# Nanobody Edits Against a Kribbella Tetracyclin Repressor-Like Protein

Target, a tetracyclin repressor-like C-terminal domain-containing protein from Kribbella: MTPDHPTDQNAVRNLDSPRQLADWAQTLVAHHKRQLASPAPSPRPAGIDDSSSASLHRTWDDLSAGFVSLQHKNLLVDGADPAVLATAFMAALQGGYLLSAIARHTGPLEIAVEMALRQVARSLTDEPPRPHDRSHR

Starting nanobody, numbered sequentially along the chain: QVQLVETGGGLVQAGGSLRLSCATSGFTFDRYDSGWYRQAPGKERELVASISFAGSINYADSVKGRFTISRDNAKNTISLEMNSLKPDDTAVYYCNIKDILDERYQNWGQGTQVTVSS

Co-folded model of the target and the binder:
């Protein structure tokens, strides 16, 4: 895997913010759109089990490390489990790729990414509020 | 920096139709939850229609079947087609976006007046 590949898993291994995760997930959608637009004959779309087991394990491990990185930066709420978040995110991606291959467009992957990002958002902390800048008082 | 600009409001007779449009040059709508809200004088701002990051659509009960929201990613716009308009639809209509990761980060347009006369 090259450092500039859109699905480069090192991109999520050390996250500084949740926005970087969302940006990475959007590169997957954009890359998959290009794959589906290709005229090349393929009996099996990329993102279904034609990825090696080792490649899938690397992606899963990188997501886990990324969520651990967010946890160390105090960006996950107490009780959030990086391994659970990574597993749920990975499952959403694999299901999204499968259904997008069947549908021949990226709609299902986009839905899966949205669901995964909203789930992550529920586990994110707020930044501490400034003492004088509270619009909801 | 990011501006949302609504167009298409105006005065229309009851039973008539209008089409609102919301445009920006600073981002793409398919990265956000987007929608239309409205506010009549003396009332709270209320959701009219929304379209999610992935394209899921919701409507307020009072407009279902009469209004249609759509998104055009090529033109970077969202639109609200309003049919069978009623005097109760009279309001300022606002375009809105929200960050999928944190709904506190929102942007609003300046609004466009819709007036439905009987």
């Amino acid at each position: 895997m090259t450092p500039d590949h859109p699905t480069d898993q090192n991109a999520v291994r050390n996250l500084d913010s949740p926005r970087q995760l969302a940006d990475w997930a959007q590169t997957l959608v954009a890359h998959h759109k290009r794959q589906l637009a290709s005229p090349a004959p393929s009996p099996r779309p990329a993102g279904i089990d034609d990825s090696s087991s080792a490649s899938l394990h690397r992606t899963w491990d990188d997501l886990s490390a990324g969520f651990v990185s967010l946890q160390h930066k105090n960006l996950l709420v107490d009780g959030a489990d990086p391994a659970v978040l990574a597993t749920a995110f990975m499952a959403a991606l694999q299901g999204g790729y499968l259904l997008s291959a069947i549908a021949r467009h990226t709609g299902p992957l986009e839905i899966a990414v949205e669901m995964a990002l909203r789930q992550v958002a529920r586990s994110l902390t707020d930044e501490p509020p400034r003492p004088h800048d509270r619009s909801h008082r | 920096q990011v501006q949302l600009v609504e167009t298409g409001g105006g005065l229309v007779q009851a039973g008539g139709s209008l089409r609102l449009s919301c445009a920006t040059s600073g981002f793409t709508f398919d990265r956000y939850d987007s929608g239309w809200y409205r506010q009549a004088p003396g009332k709270e701002r209320e959701l009219v229609a929304s379209i999610s990051f992935a394209g899921s659509i919701n409507y307020a009960d009072s407009v279902k079947g009469r209004f249609t929201i759509s998104r055009d990613n090529a033109k970077n716009t969202i639109s609200l087609e309003m049919n069978s308009l009623k005097p109760d639809d009279t309001a300022v209509y606002y375009c809105n976006i929200k960050d999928i990761l944190d709904e506190r980060y929102q942007n609003w347009g300046q609004g466009t007046q819709v007036t439905v006369s009987s």

All structures and binding changes were computed predictions, not laboratory measurements.

## The CDR loops and the target helices

Trial 1 changed the starting binder's Arg31 to Ile, Ser52 to Thr, Phe53 to Tyr and Lys98 to Arg. Arg31 (CDR1) had lain near the target's like-charged Arg19. In CDR2, Ser52 and the Phe53 backbone had hydrogen-bonded to target Glu114, and Phe53 had also rested against Val113, Glu114 and Leu117. Lys98 (CDR3) had no stable contact.

With these edits, the binder was predicted to bind better, and it became the reference, the best design so far. Ile31 lay against target Gln26 and Leu117, Tyr53 hydrogen-bonded to Gln26 and touched Glu110, and both Glu114 bonds survived. Arg98 stayed clear of the target. Relieved repulsion and the added hydrogen bond plausibly helped, though neither was tested alone.

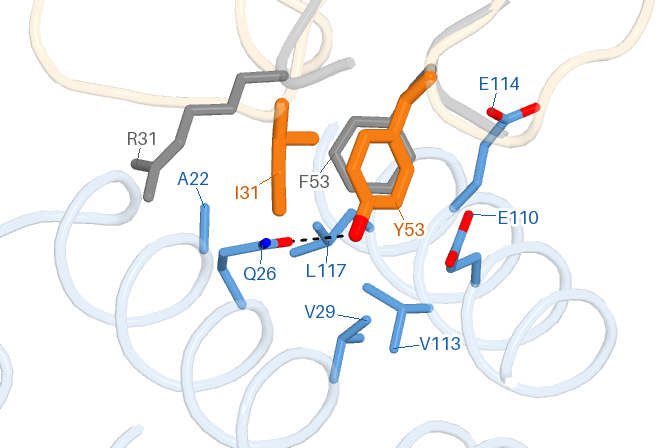
Phe53 to Tyr and Arg31 to Ile near target Gln26, Glu110, Glu114 and Leu117, with old side chains gray, new ones orange and target residues blue. Throughout, dashed lines are the polar contacts of just the one model drawn; the text goes by what most predictions agree on, which may be fewer bonds.

Trial 2 changed Phe29 to Leu, Tyr53 to Phe, Ala54 to Phe and Leu101 to Trp. Phe29 had touched target Arg19, Tyr53 had bonded to Gln26 and Glu114, Ala54 had nestled against Glu110, Ile111 and Glu114, and Leu101 had met Pro18 and Leu117. The edits probably left the binder binding far less tightly, according to the model. No reliable pose emerged, but the large rings at binder positions 54 and 101 may have overfilled their sites.

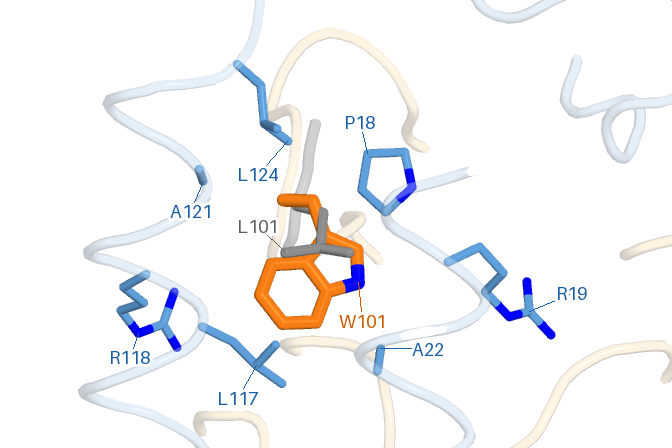
Leu101 to Trp, overlaid on the reference pose, near target Pro18, Leu117 and Ala121.

Trial 3 changed Ile31 to Asn, Asp33 to Glu, Tyr53 to Phe and Arg104 to Lys. Ile31 had touched target Gln26 and Leu117, Asp33 had formed a salt bridge with Arg118, Tyr53 had bonded to Gln26 and Glu114, and Arg104 to the Asp126 backbone. The variant was dropped, with far worse predicted binding. Asn31 hydrogen-bonded to target Ala22 and Gln26 but lost Leu117, and Glu33 kept the salt bridge. Phe53 lost both hydrogen bonds, while Lys104 only grazed the target. The new polar contacts apparently could not offset these losses.

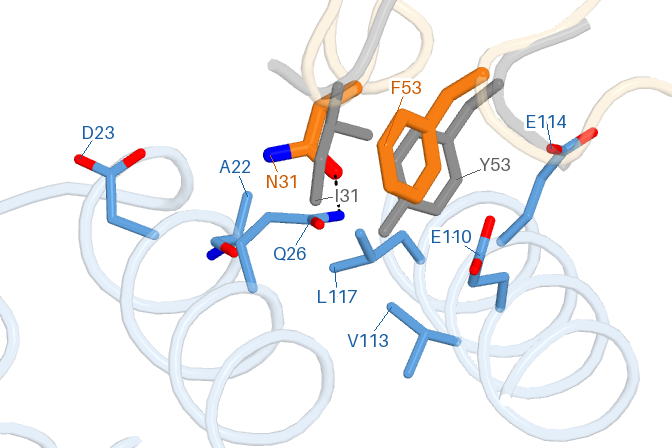
Ile31 to Asn and Tyr53 to Phe near target Ala22, Gln26, Glu114 and Leu117.

Trial 4 changed Tyr53 to Gly, Leu101 to Val, Tyr105 to Phe and Gln106 to Ala. Tyr53 had engaged target Gln26, Glu110 and Glu114, Leu101 had touched Pro18 and Leu117, Tyr105 had touched Pro129, and Gln106 had no lasting partner. These edits greatly weakened predicted binding. Val101 kept its contacts, but Phe105 and Ala106 held none, Gly53 hardly reached the target, and neighboring Ala54 no longer packed against target Glu110 or Glu114. Removing the ring probably loosened CDR2.

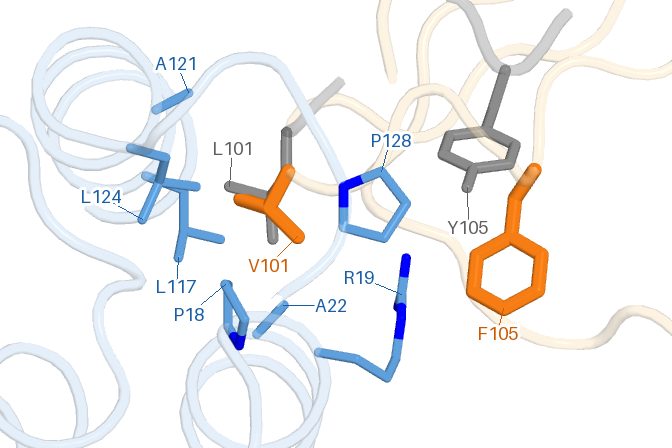
Leu101 to Val and Tyr105 to Phe, with target Pro18, Leu117 and Pro128.

## CDR1 and the helix bearing Arg19 and Gln26

Trial 5 changed Thr28 to Asn, Ile31 to Arg and Asn107 to Gln. Ile31 had rested against target Gln26 and Leu117, Asn107 had brushed His136, and Thr28 had no stable contact. For this variant, the predicted strength of binding shrank sharply, and its placement was uncertain. Restoring a positive charge near target Arg19 was a plausible cause, consistent with trial 1.

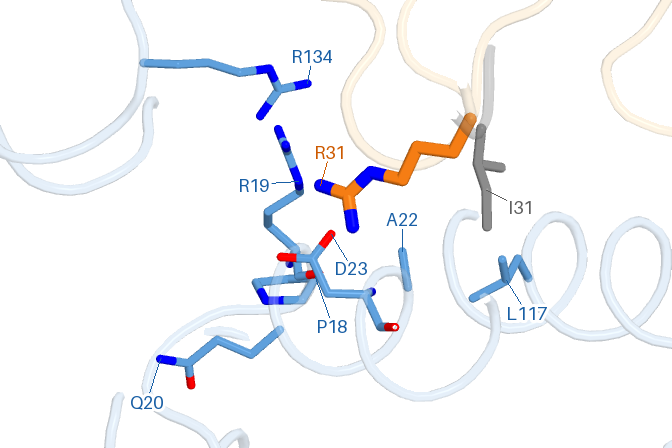
Ile31 to Arg, overlaid on the reference pose, near target Arg19, Ala22 and Leu117.

Trial 6 changed Phe29 to Ser, Ser34 to Thr and Ile57 to Thr. Only Phe29 had been in steady contact, against target Arg19. Once these edits were made, the binder was expected to bind better, and it became the reference. Ser29 hydrogen-bonded to target Arg19 and touched Gln26, while neither threonine engaged the target. Elsewhere, binder Thr52, Ile100 and Leu101 gained packing against target Glu114, Leu117 and Ala121, respectively, although Ile100 left Glu114. A small hydroxyl side chain may have suited this polar patch better than a ring, but the threonines could have contributed indirectly.

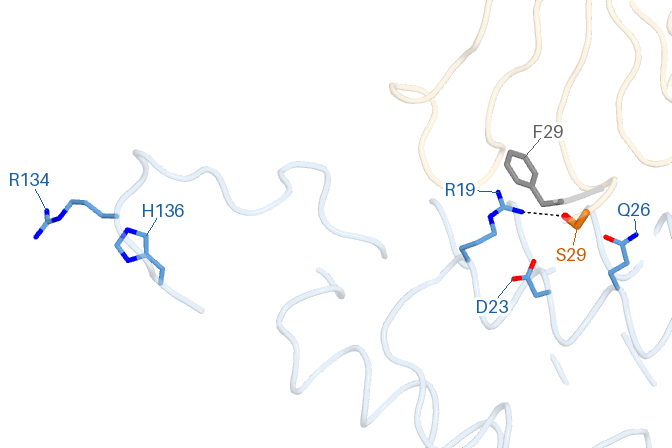
Phe29 to Ser near target Arg19, Asp23 and Gln26.

Trial 7 changed Asp30 to Tyr, Thr52 to Ser, Ala54 to Gly and Asp99 to Phe. Asp30 had hydrogen-bonded to target Gln26, Thr52 and the Ala54 backbone had bonded to Glu114, and Asp99 had formed a salt bridge with Arg19. The edits were predicted to leave the binder binding far less tightly. The model gave no dependable pose; losing two carboxylates and trimming CDR2 may have weakened several anchors at once.

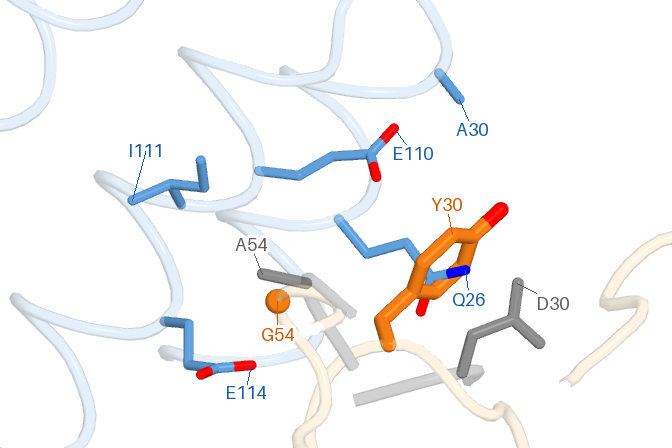
Asp30 to Tyr and Ala54 to Gly, overlaid on the reference pose, near target Gln26, Ile111 and Glu114.

Trial 8 changed Ser29 to Pro, Ile31 to Leu and Tyr105 to Glu. Ser29 had bonded to target Arg19, Ile31 had touched Gln26 and Leu117, and Tyr105 by then had no regular partner. The variant was set aside, as it was predicted to bind worse. The binder shifted: Leu31 added target Ala22 to its contacts and Glu105 formed a salt bridge with Arg19, but Pro29 disengaged. Proline lacks serine's hydroxyl and restricts the backbone, which may have outweighed the gains.

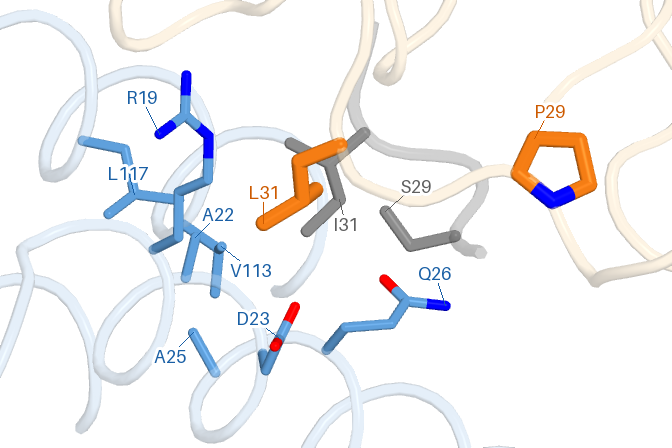
Ile31 to Leu and Ser29 to Pro near target Arg19, Ala22, Gln26 and Leu117.

## The contacts with Arg19 and Arg118

Trial 9 changed Tyr32 to Phe, Asp33 to Pro and Asp99 to Glu. Tyr32 had leaned on target Arg19, while Asp33 and Asp99 had paired with Arg118 and Arg19, respectively. These edits severely weakened computed binding, leaving no trustworthy pose. Proline could not have kept the Arg118 salt bridge, and the longer glutamate may have fitted Arg19 poorly.

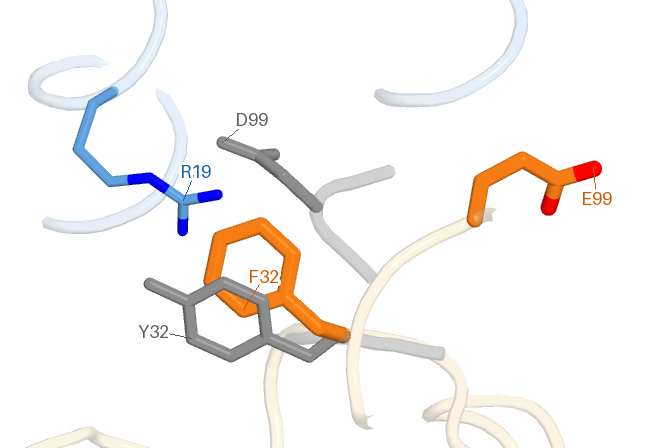
Tyr32 to Phe and Asp99 to Glu, overlaid on the reference pose, with target Arg19.

Trial 10 changed Asp30 to His, Tyr32 to Glu, Asp99 to Trp and Ile100 to Glu. Asp30 had bonded to target Gln26, Tyr32 and Asp99 had engaged Arg19, and Ile100 had lain against Leu117 and Arg118. For this variant, predicted binding strength fell steeply, and no convincing complex formed. Possible causes included the removed Arg19 salt bridge and a charge placed against the target's nonpolar Leu117.

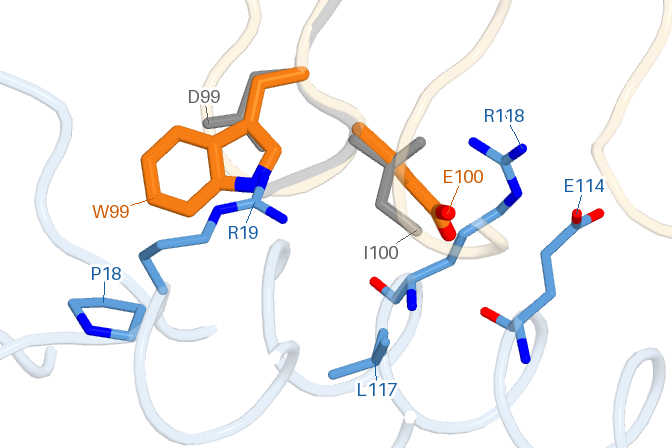
Ile100 to Glu and Asp99 to Trp, overlaid on the reference pose, near target Arg19, Leu117 and Arg118.

## The Glu114 helix and the Asp126 loop

Trial 11 changed Asp30 to His, Tyr53 to Arg, Ala54 to Asn and Arg104 to Trp. Asp30 had bonded to target Gln26, and Arg104 to the Asp126 backbone. Tyr53 and Ala54 had touched Glu110 and Ile111, respectively, both binding Glu114 through their backbones. With these edits made, the binder was predicted to bind far worse. Its position was unresolved, so no contacts explained the result, but an arginine beside the target's glutamates evidently did not rescue it.

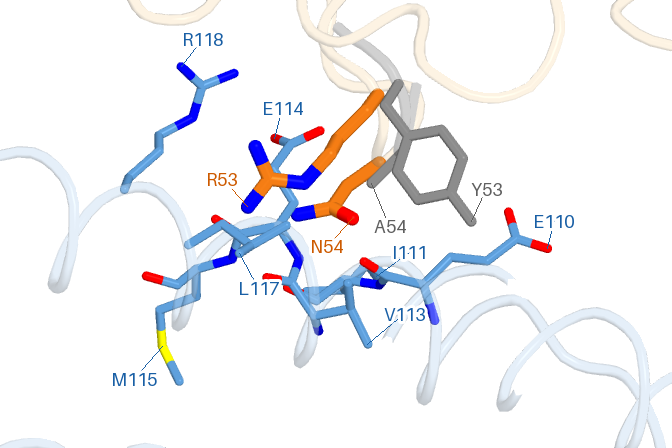
Ala54 to Asn and Tyr53 to Arg, overlaid on the reference pose, near target Glu110, Ile111 and Glu114.

Trial 12 changed Asp30 to Ser, Asp99 to Thr, Arg104 to Glu and Tyr105 to Arg. The aspartates had held target Gln26 and Arg19, Arg104 had engaged Asp126 and Pro128, and Tyr105 had no steady contact. The edits probably left binding far weaker, by the model's estimate, and produced no credible pose. Thr99 could not form a salt bridge, and Glu104 may have been repelled by target Asp126 and Glu127.

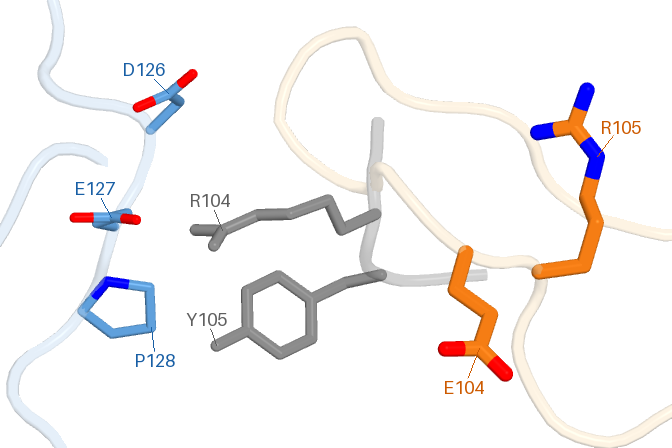
Arg104 to Glu and Tyr105 to Arg, overlaid on the reference pose, near target Asp126, Glu127 and Pro128.

Trial 13 changed Asp33 to Ser, Thr52 to Phe and Asp99 to Gly. The aspartates had paired with target Arg118 and Arg19, with Asp33 also close to the like-charged Glu114, to which Thr52 had bonded. The variant was rejected for much poorer predicted binding. In a shifted pose, Ser33 hydrogen-bonded to target Glu114 and Arg118, Phe52 touched Ile111, and the Gly99 backbone bonded to Arg118. Binder Ser29 lost its bond to target Arg19, and Ile31 left Gln26 and Leu117. The new hydrogen bonds seemed a poor exchange for two salt bridges and these CDR1 contacts.

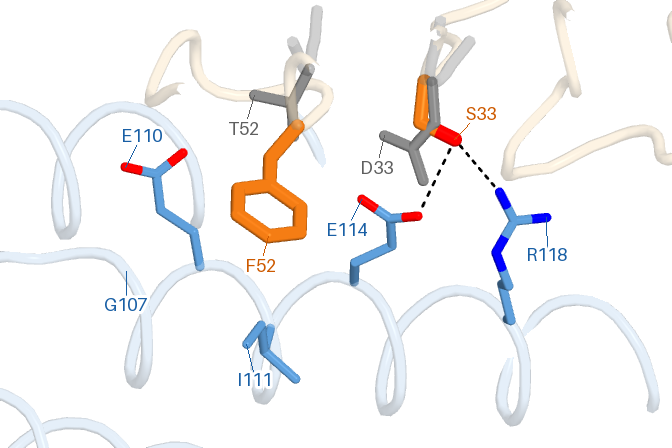
Thr52 to Phe and Asp33 to Ser, with the earlier binder overlaid on the new pose, near target Ile111, Glu114 and Arg118.

Trial 14 changed Asp33 to Gly, Tyr53 to Ser, Ile100 to Val and Tyr105 to Glu. Asp33 had paired with target Arg118, Tyr53 had engaged Glu110 and Glu114, Ile100 had touched Leu117 and Arg118, and Tyr105 had been free. These edits greatly weakened modelled binding, and no pose was well supported. Shortening three contacting side chains probably cost both charge pairing and packing.

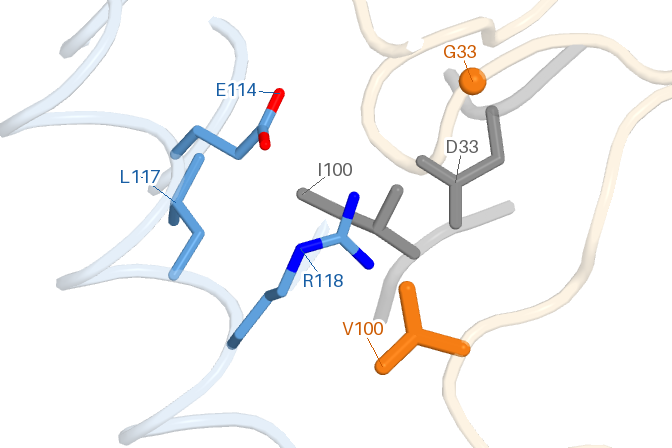
Ile100 to Val and Asp33 to Gly, overlaid on the reference pose, near target Glu114, Leu117 and Arg118.

Trial 15 changed Asp33 to Asn, Thr52 to Gln, Tyr53 to Asp and Ile100 to Thr. Asp33 and Ile100 had met target Arg118, while Thr52 and Tyr53 had bonded to Glu114. For this variant, the expected strength of binding shrank greatly, with no reliable placement. Asn33 lacked the charge for a salt bridge, and Asp53 may have been repelled by target Glu110 and Glu114.

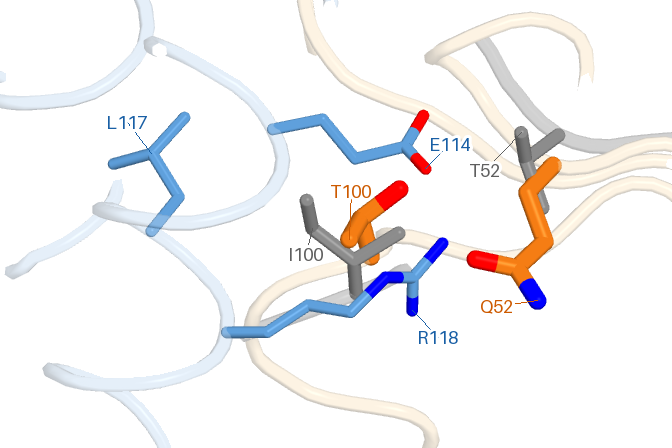
Ile100 to Thr and Thr52 to Gln, overlaid on the reference pose, near target Glu114, Leu117 and Arg118.

Trial 16 changed Ser29 to Thr, Asp33 to Met, Tyr53 to Ser and Asp99 to Pro. Ser29 and Asp99 had held target Arg19, Asp33 had held Arg118, and Tyr53 had engaged Glu110 and Glu114. With these edits, the binder was predicted to bind far worse. No clear pose resulted, but losing both salt bridges and the ring was a likely cause.

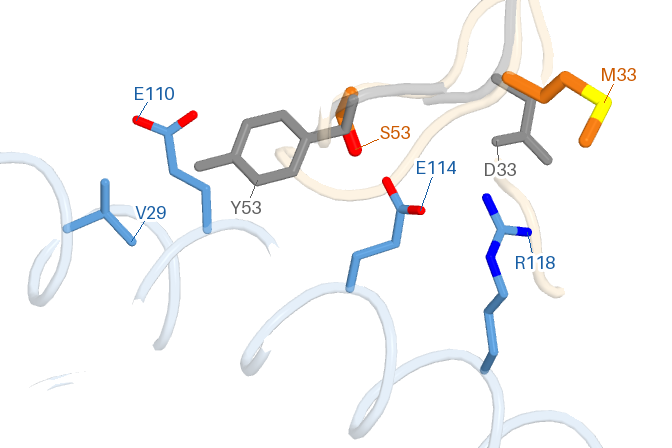
Tyr53 to Ser and Asp33 to Met, overlaid on the reference pose, near target Glu110, Glu114 and Arg118.

## The whole interface

The best design came from trial 6 and carried Phe29 to Ser, Arg31 to Ile, Ser34 to Thr, Ser52 to Thr, Phe53 to Tyr, Ile57 to Thr and Lys98 to Arg. It was predicted to bind far better than the start, with moderate confidence in its interface.

Final sequence: QVQLVETGGGLVQAGGSLRLSCATSGFTSDIYDTGWYRQAPGKERELVASITYAGSTNYADSVKGRFTISRDNAKNTISLEMNSLKPDDTAVYYCNIRDILDERYQNWGQGTQVTVSS

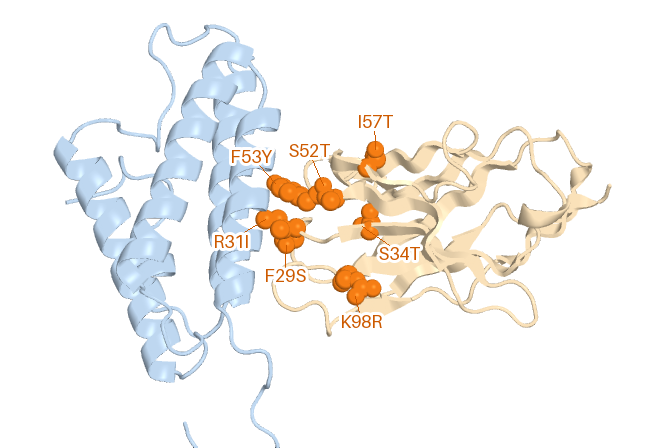
The final complex, with the target pale blue, the binder pale orange and side chains differing from the start as orange spheres.

Because edits always came in groups, preferences at single positions remained inferences. The predictions favored binder aspartates at 33 and 99, opposite target Arg118 and Arg19, with Tyr32 also against Arg19. They favored small polar residues, Ser29 and Asp30, for hydrogen bonds to target Arg19 and Gln26. Around target Leu117 they favored the aliphatic Ile31, Ile100 and Leu101. Target Glu114 was best served by the Thr52 hydroxyl and the backbones of Tyr53 and a compact Ala54, while binder Arg104 held the target's Asp126 backbone.

The predictions disfavored designs that removed either salt bridge, put a positive charge at binder position 31, added bulk at 54 or removed the ring at 53. New polar contacts did not compensate when these established anchors were lost.